Mutating a nanobody against desulfoferrodoxin

The starting design was a nanobody (VHH) that could not be placed reliably on its target, desulfoferrodoxin from Spirochaetia. All structures and binding effects described here were computed, with no experimental measurements behind them.

Target sequence: MAKKISFYRCNVCNSVVEVVEDGGHSLACCNQPMELLKAKVSGEGQEYHIPEIRHQNGLLYVNVGAKMHPQSEGHHISFITFVTKQTIRRSNLKNDGPATAVFTDKDHGDVYAYCNIHGIWKTSF

Starting nanobody: QVQLQESGGGLVQPGGSLRLSCAASGFTDDFSMMYWVRQAPEKGLEWVSVIWDDGGRKYYADSVKGRFTVSRDNAKNTLYLQMNSLKPEDAAQYYCAKAYVDDDGNQKYVRGQGTQVTVSS

This is the structural model for those sequences.
Amino acid sequence: MAKKISFYRCNVCNSVVEVVEDGGHSLACCNQPMELLKAKVSGEGQEYHIPEIRHQNGLLYVNVGAKMHPQSEGHHISFITFVTKQTIRRSNLKNDGPATAVFTDKDHGDVYAYCNIHGIWKTSF
Amino acid sequence: QVQLQESGGGLVQPGGSLRLSCAASGFTDDFSMMYWVRQAPEKGLEWVSVIWDDGGRKYYADSVKGRFTVSRDNAKNTLYLQMNSLKPEDAAQYYCAKAYVDDDGNQKYVRGQGTQVTVSS
């Protein structure tokens, strides 16, 4: 079972936070509650957002979307996070590269991808 | 050390064609996923195309789909980009790239120096 992970977003400033240790209280930013993001596993836009994965030679390769998500300043995948039973690892993407990541692992887990326009998406394996 | 070197750029008229090459060296394993990106003057990088090692999974940015074809020759460790029906907006420095994981478990990015494509009449 992958570790539990929670992402929150401020809908005023668009900050996204990952909860590392949960104190049990609501989070706020810009004088209002942050939105808990629920990862999508299907739906409109899934061909550009559902992470595609491949294991090869002890590495996990991730490509965001069957049709590879665009990467630009205004519309991009901001990060890809791989969550296993033991670890949480994040690749912070630049707007100037492809929406891909590579991780060391041979385990099962969840891969999340966050689009600054279309929210957070997940593949489990 | 992992190295990537692009070649094949040049000056071409609108509607013309070019074939870019990316020679990879210093890898001990097969390529799994490699990419083409481009940067026009005073613009950010734009993702262009990606190909998996089996040659069966290929992805293209919408702006180049139907005009560009990515391919690879794993025996020569070489990645190609066939660019047809070139437009002025395709003019850019083109780079090939690969992600890898270093000895500390950190994801790293290797990219060549690039090759210039100029499209003008």
């Amino acid at each position: 079972m992958a570790k539990k992970i929670s992402f929150y977003r401020c809908n005023v400033c668009n900050s996204v936070v990952e909860v590392v240790e949960d104190g049990g209280h609501s989070l706020a930013c810009c004088n209002q509650p942050m939105e808990l993001l629920k990862a999508k596993v299907s739906g409109e836009g899934q061909e550009y957002h559902i992470p595609e994965i491949r294991h090869q030679n002890g590495l996990l390769y991730v490509n965001v979307g069957a049709k590879m998500h665009p990467q630009s300043e205004g519309h991009h995948i901001s990060f890809i996070t791989f969550v296993t039973k033991q670890t949480i690892r994040r690749s912070n993407l630049k707007n100037d590269g492809p929406a891909t990541a590579v991780f060391t692992d041979k385990d099962h887990g969840d891969v999340y991808a966050y689009c600054n326009i279309h929210g957070i998406w997940k593949t489990s394996f | 050390q992992v190295q990537l070197q692009e070649s094949g750029g040049g000056l071409v008229q609108p509607g013309g064609s070019l074939r870019l090459s990316c020679a990879a060296s210093g890898f001990t394993d097969d390529f799994s996923m490699m990419y083409w990106v481009r940067q026009a003057p005073e613009k950010g990088l734009e993702w262009v195309s990606v190909i998996w090692d089996d040659g069966g999974r290929k992805y293209y940015a919408d702006s180049v789909k139907g005009r560009f074809t990515v391919s690879r020759d794993n025996a020569k460790n070489t990645l190609y980009l066939q660019m047809n029906s070139l437009k002025p907006e395709d003019a850019a420095q083109y780079y090939c790239a690969k992600a890898y994981v270093d000895d500390d478990g950190n994801q790293k990015y290797v990219r060549g120096q690039g090759t210039q494509v100029t499209v003008s009449s």

Each trial mutated the reference, meaning the best design up to that point, and was compared with it. Residue numbers run sequentially along each chain and follow no antibody scheme.

In trial 1, engineering S32H/M33S/Q107Y into the binder gave the target a looser predicted partner. The mutations altered two neighbours in CDR1 and put an aromatic ring in CDR3. Neither design had a dependable placement, so contacts could not explain the decline, and the start remained the reference.

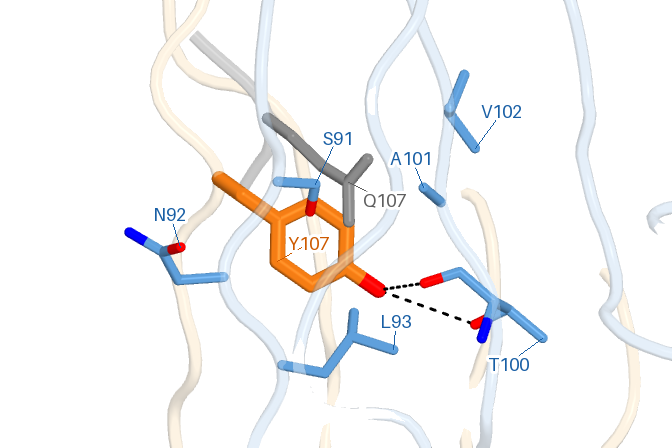
Q107Y near target Ser91, Thr100 and Val102, with the old side chain gray, the new one orange and target residues blue. Throughout, dashed lines are the polar contacts of just the one model drawn; the description keeps to bonds found in a majority of the models.

Trial 2, Q107R/Y109D, greatly improved predicted affinity and became the reference. The nanobody now took a defined position, with Arg107 in CDR3 hydrogen bonding to target Thr100, including its backbone. Binder Asp109 found no lasting partner. Arginine's reach and hydrogen bond donors may have anchored the loop against this target strand, although neither mutation was tested alone.

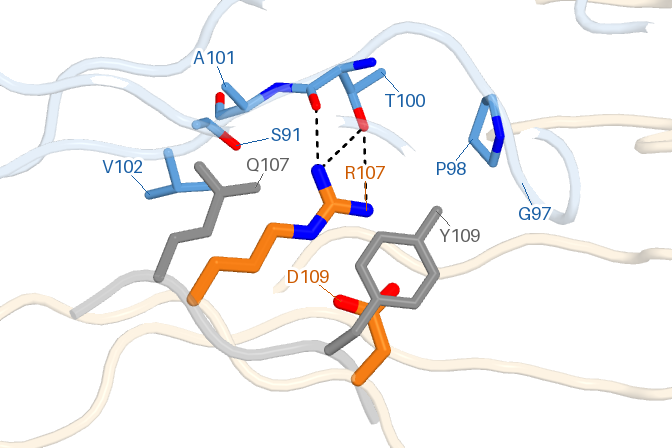
Q107R/Y109D with target Ser91, Pro98, Thr100 and Val102.

Applied in trial 3, M33V/W52L was predicted to be highly detrimental to binding. The binder's Met33 in CDR1 had rested on target Thr100, and its Trp52 in CDR2 against target Arg54 and Tyr61. With smaller, branched replacements, the placement became uncertain, perhaps because they no longer covered those strands.

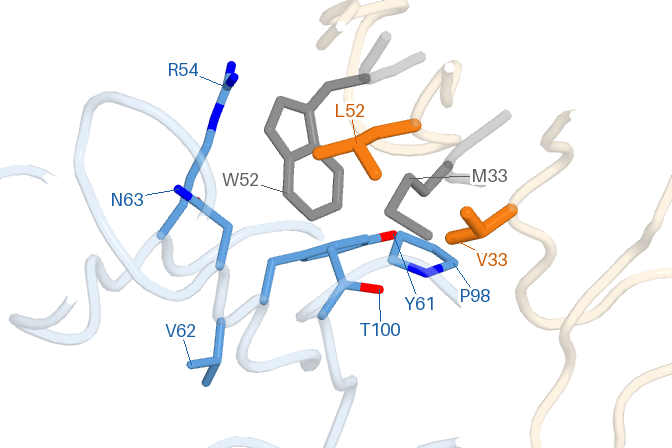
M33V/W52L beside target Arg54, Tyr61 and Thr100.

With M33S/R57H/Y59T in trial 4, the target was expected to find the binder a much looser partner. Besides Met33, this removed two CDR2 side chains: Arg57, which had formed a salt bridge with target Glu52, and Tyr59, which had hydrogen bonded to target Asn63 and leaned on Met68. All the replacements were shorter, and no reliable binding arrangement remained.

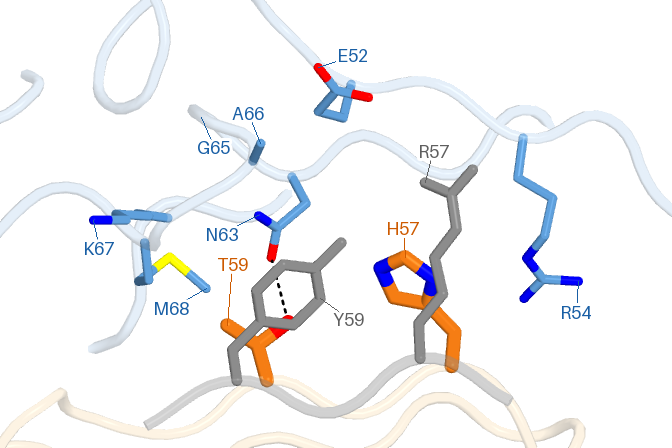
R57H/Y59T near target Glu52, Asn63 and Met68.

For S32G in trial 5, computed affinity improved over the reference, and the mutation was kept. Binder Ser32 had only grazed target Tyr61. Glycine made no persistent contact, but its neighbour Met33 gained one with target Pro98. Glycine's backbone freedom plausibly let CDR1 settle more comfortably.

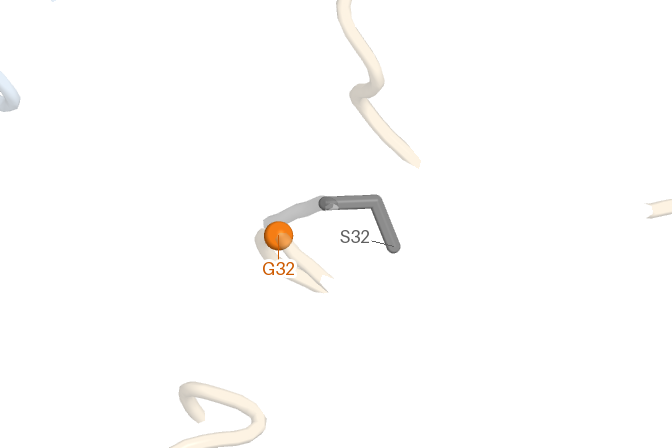
S32G, with no target residue close enough to be drawn.

In trial 6, Y100W was predicted to harm binding. Binder Tyr100 in CDR3 had no regular partner, and the larger tryptophan only brushed target Val102. Elsewhere, gains included a salt bridge from binder Arg57 to target Glu52, while binder Met33 left target Pro98. That loss may have outweighed the gains.

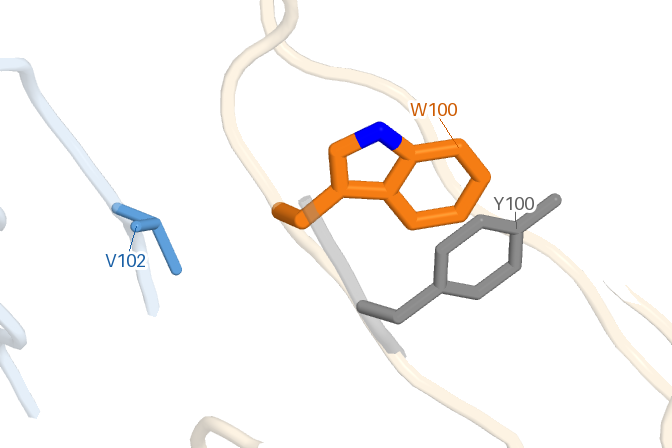
Y100W beside target Val102.

Engineering F31W/Y59V/R107K into the binder in trial 7 made it a far looser predicted partner. Its Phe31 in CDR1 had merely skimmed target Asn57 and Tyr61, whereas its Tyr59 and Arg107 had hydrogen bonded to target Asn63 and Thr100, respectively. Valine lacks tyrosine's hydroxyl, and lysine lacks arginine's broad, flat tip. Either loss, or the added bulk at position 31, could explain why the mutant had no clear placement.

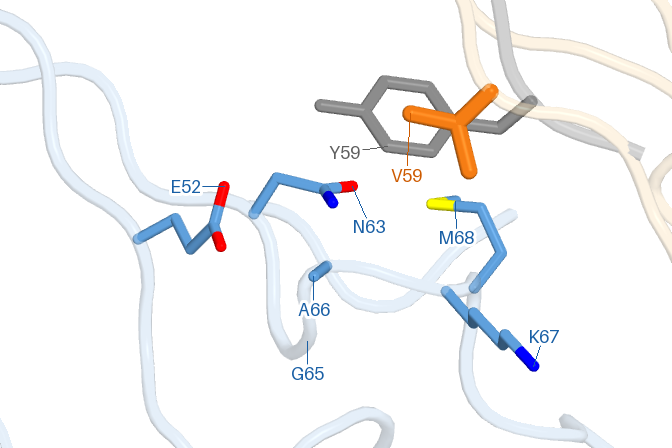
Y59V with target Asn63, Ala66 and Met68.

Trial 8, Y59W, left computed affinity diminished versus the reference. The tryptophan lay against target Asn63 and Met68 and hydrogen bonded to the backbone of Ala66. However, tyrosine's hydrogen bond to Asn63 disappeared, as did the contact between binder Met33 and target Pro98. The site seemed to prefer a hydroxyl-bearing ring to a larger one.

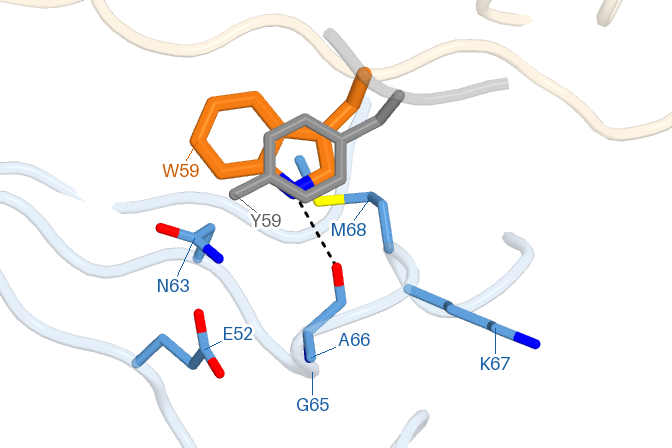
Y59W among target Asn63, Ala66 and Met68.

Applied in trial 9, W52F was predicted to benefit binding and was carried forward. Binder Trp52 had covered target Arg54 and Tyr61, while phenylalanine sat against Asn63 and Met68. In the framework, Val37 reached target Asp96 and Trp47 formed a backbone hydrogen bond with target Gln71, although losses included the bond from binder Tyr59 to target Asn63. A smaller ring may have let the framework approach while preserving aromatic packing.

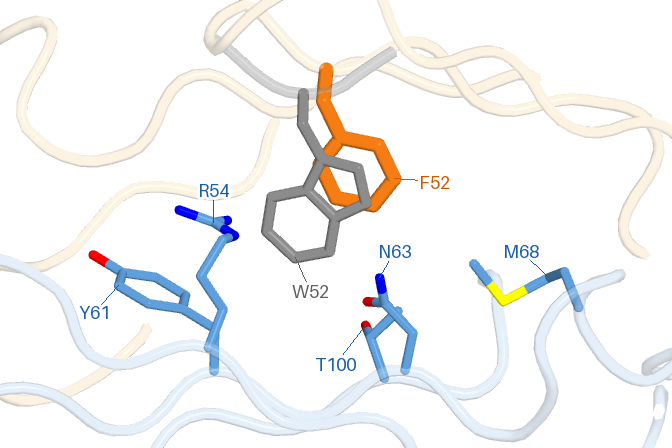
W52F with target Arg54, Tyr61, Asn63 and Met68.

With F52K/R107S in trial 10, the target met a much looser partner in the prediction. Binder Lys52 formed a salt bridge with target Glu52 and a hydrogen bond with Asn63, while position 107 exchanged its bond to target Thr100 for one to the Val102 backbone. The nanobody shifted, and its Phe31, Met33 and Tyr35 lost their respective contacts with target Tyr61, Pro98 and Gly97. New polar bonds apparently did not repay the lost packing.

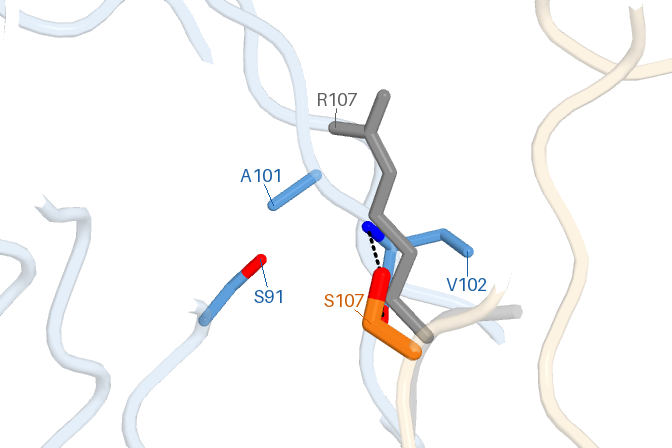
R107S near target Ser91, Ala101 and Val102, with the old binder laid onto the new pose.

After F31E/A99I/Y100W in trial 11, predicted affinity rose, giving a new reference. Binder Phe31 had lain on target Tyr61 and Val102, whereas Glu31 rested on Leu59. Binder positions 99 and 100, previously disengaged, now both grazed target Val102, with Ile99 also brushing Pro98 and Thr100. The nanobody moved: its Gly32 backbone bonded to target Tyr61, and its Met33 traded Pro98 for Tyr61 and Ala101. Y100W had been unfavorable alone, so the gain probably depended on its companions or the changed setting.

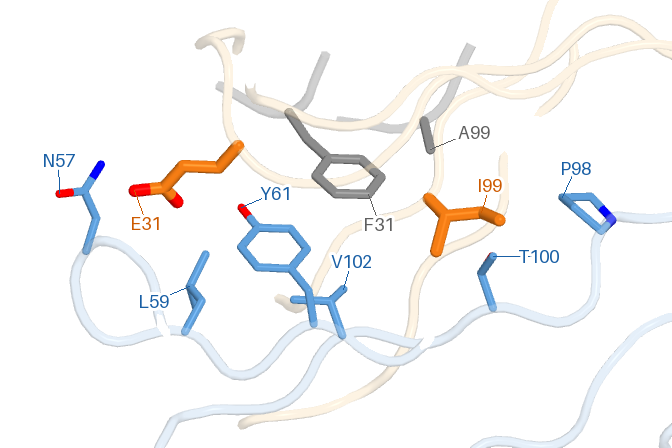
F31E/A99I with target Leu59, Tyr61, Pro98, Thr100 and Val102.

In trial 12, R57V/I99E/V101L was predicted to be strongly detrimental. Binder Val57 still touched target Arg54, without arginine's like charge. In CDR3, Glu99 gave up isoleucine's light contacts for a glancing one with target Lys94, and Leu101 only skimmed target Val102, where valine had sat snugly. Binder Gly32 and Met33 also left target Tyr61. A charge beside a largely nonpolar patch may have been costly, but its effect was not isolated.

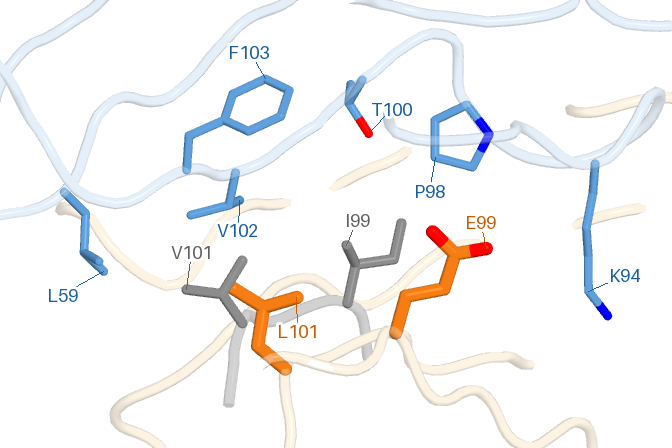
I99E/V101L near target Lys94, Pro98, Thr100 and Val102.

Building G32M/V101L/D104E into the binder in trial 13 gave the target an essentially unchanged predicted partner, and the reference stayed. Backbone hydrogen bonds from binder Gly32 to target Tyr61 and from Asp104 in CDR3 to target Arg89 vanished. Binder Met32 instead lay against target Leu59 and Val102, and Leu101 maintained contact with Val102. New packing here and elsewhere seemingly balanced the losses.

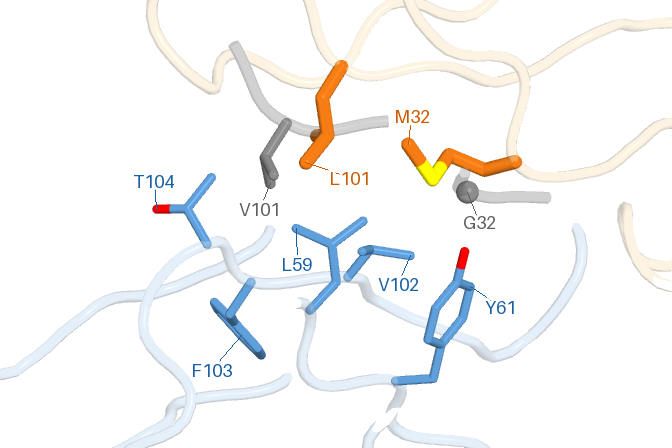
G32M/V101L beside target Leu59, Tyr61 and Val102.

With R57D in trial 14, computed affinity was roughly retained, and the mutation was not adopted. Binder Arg57 had pressed against target Arg54 despite their shared positive charge; aspartate gave up both the repulsion and the contact. Binder Asp54 took over from Asp53 in the salt bridge to target Arg54, suggesting an even exchange.

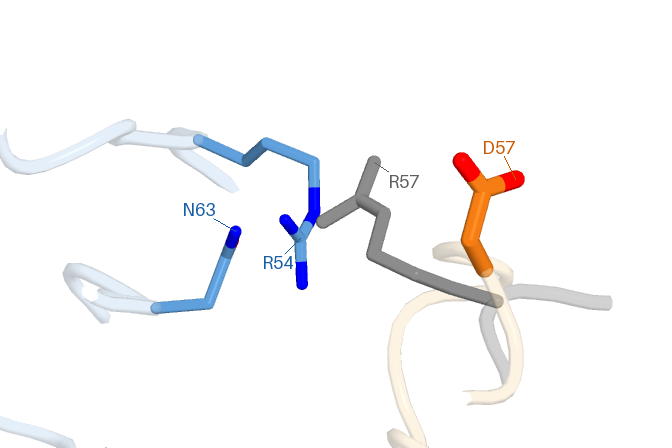
R57D near target Arg54 and Asn63.

Applied in trial 15, R57K was predicted to impair binding. Lysine kept both the contact and the charge conflict with target Arg54, so local contacts did not explain the result. More distant losses, including binder Trp47 against target Asp96 and binder Phe52 against target Thr100, may have mattered more.

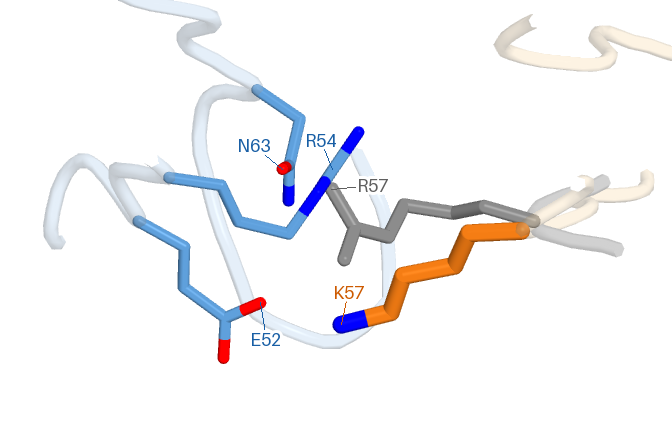
R57K with target Glu52, Arg54 and Asn63.

Once E31V was introduced in trial 16, the target was expected to find the binder a looser partner. Valine touched target Leu59 as glutamate had, but binder Gly32 and Met33 lost their hold on target Tyr61 while framework contacts grew. Matching leucine with a hydrophobic neighbour apparently counted for less than the seating of CDR1.

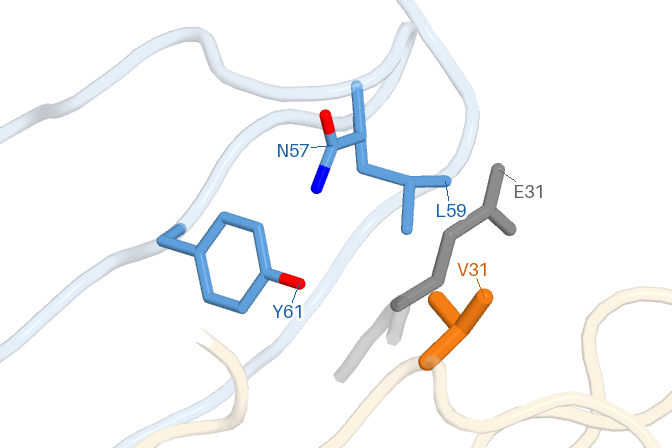
E31V beside target Asn57, Leu59 and Tyr61.

Trial 17, G32Y/Y35W, sharply diminished predicted affinity versus the reference. Binder Trp35 lay over target Gly97 and Pro98, as tyrosine had. Position 32 lost its backbone bond to target Tyr61 without finding another partner, and binder Met33 came away from target Tyr61, Ala101 and Val102. The added bulk probably displaced CDR1, though neither mutation could be blamed alone.

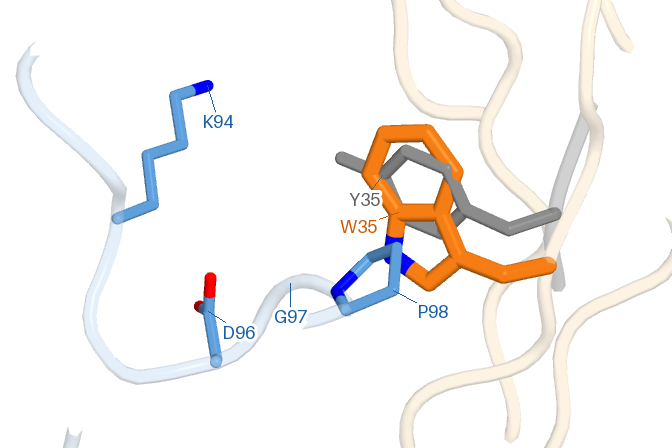
Y35W near target Asp96, Gly97 and Pro98.

The best design overall came from trial 11 and carried F31E/S32G/W52F/A99I/Y100W/Q107R/Y109D. It had a confidently modelled interface and was predicted to bind far better than the start.

Final nanobody: QVQLQESGGGLVQPGGSLRLSCAASGFTDDEGMMYWVRQAPEKGLEWVSVIFDDGGRKYYADSVKGRFTVSRDNAKNTLYLQMNSLKPEDAAQYYCAKIWVDDDGNRKDVRGQGTQVTVSS

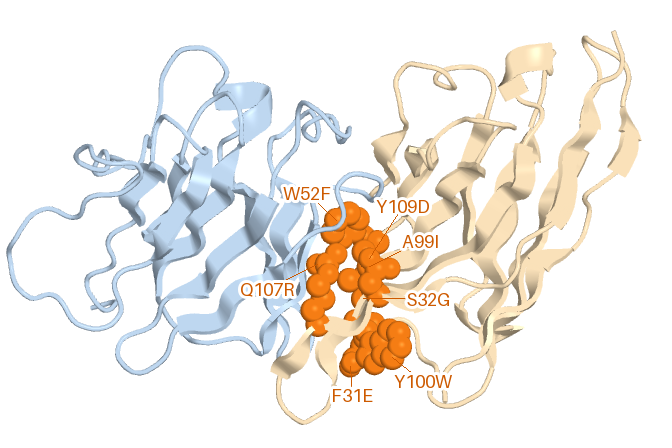
The whole final complex, with the target pale blue, the binder pale orange and side chains that differ from the start as orange spheres.

The predictions favored a binder that covered the target's strands around Tyr61 and Thr100 and its loop from Lys94 to Pro98. On the strands, they favored a flexible methionine at binder position 33, a compact aromatic at 52 and a tyrosine at 59 to bond with target Asn63. Glutamate at 31 and glycine at 32 appeared to help seat CDR1. The binder's aromatic Tyr35 and Trp47 covered target Gly97 and Pro98, and its nonpolar Val101 met target Val102.

Among polar groups, the favored design used Arg107 to hydrogen bond with target Ser91 and the Thr100 backbone, and paired its Asp53, Asp109 and Arg111 with target Arg54, Lys94 and Asp96, respectively. Binder position 57 tolerated aspartate but fared worse with lysine. The predictions also argued against valine at 31 and tryptophan at 59 and, from combined mutations only, against shortening 33 or 107, placing charge at 52 or 99, and enlarging 32 and 35 together.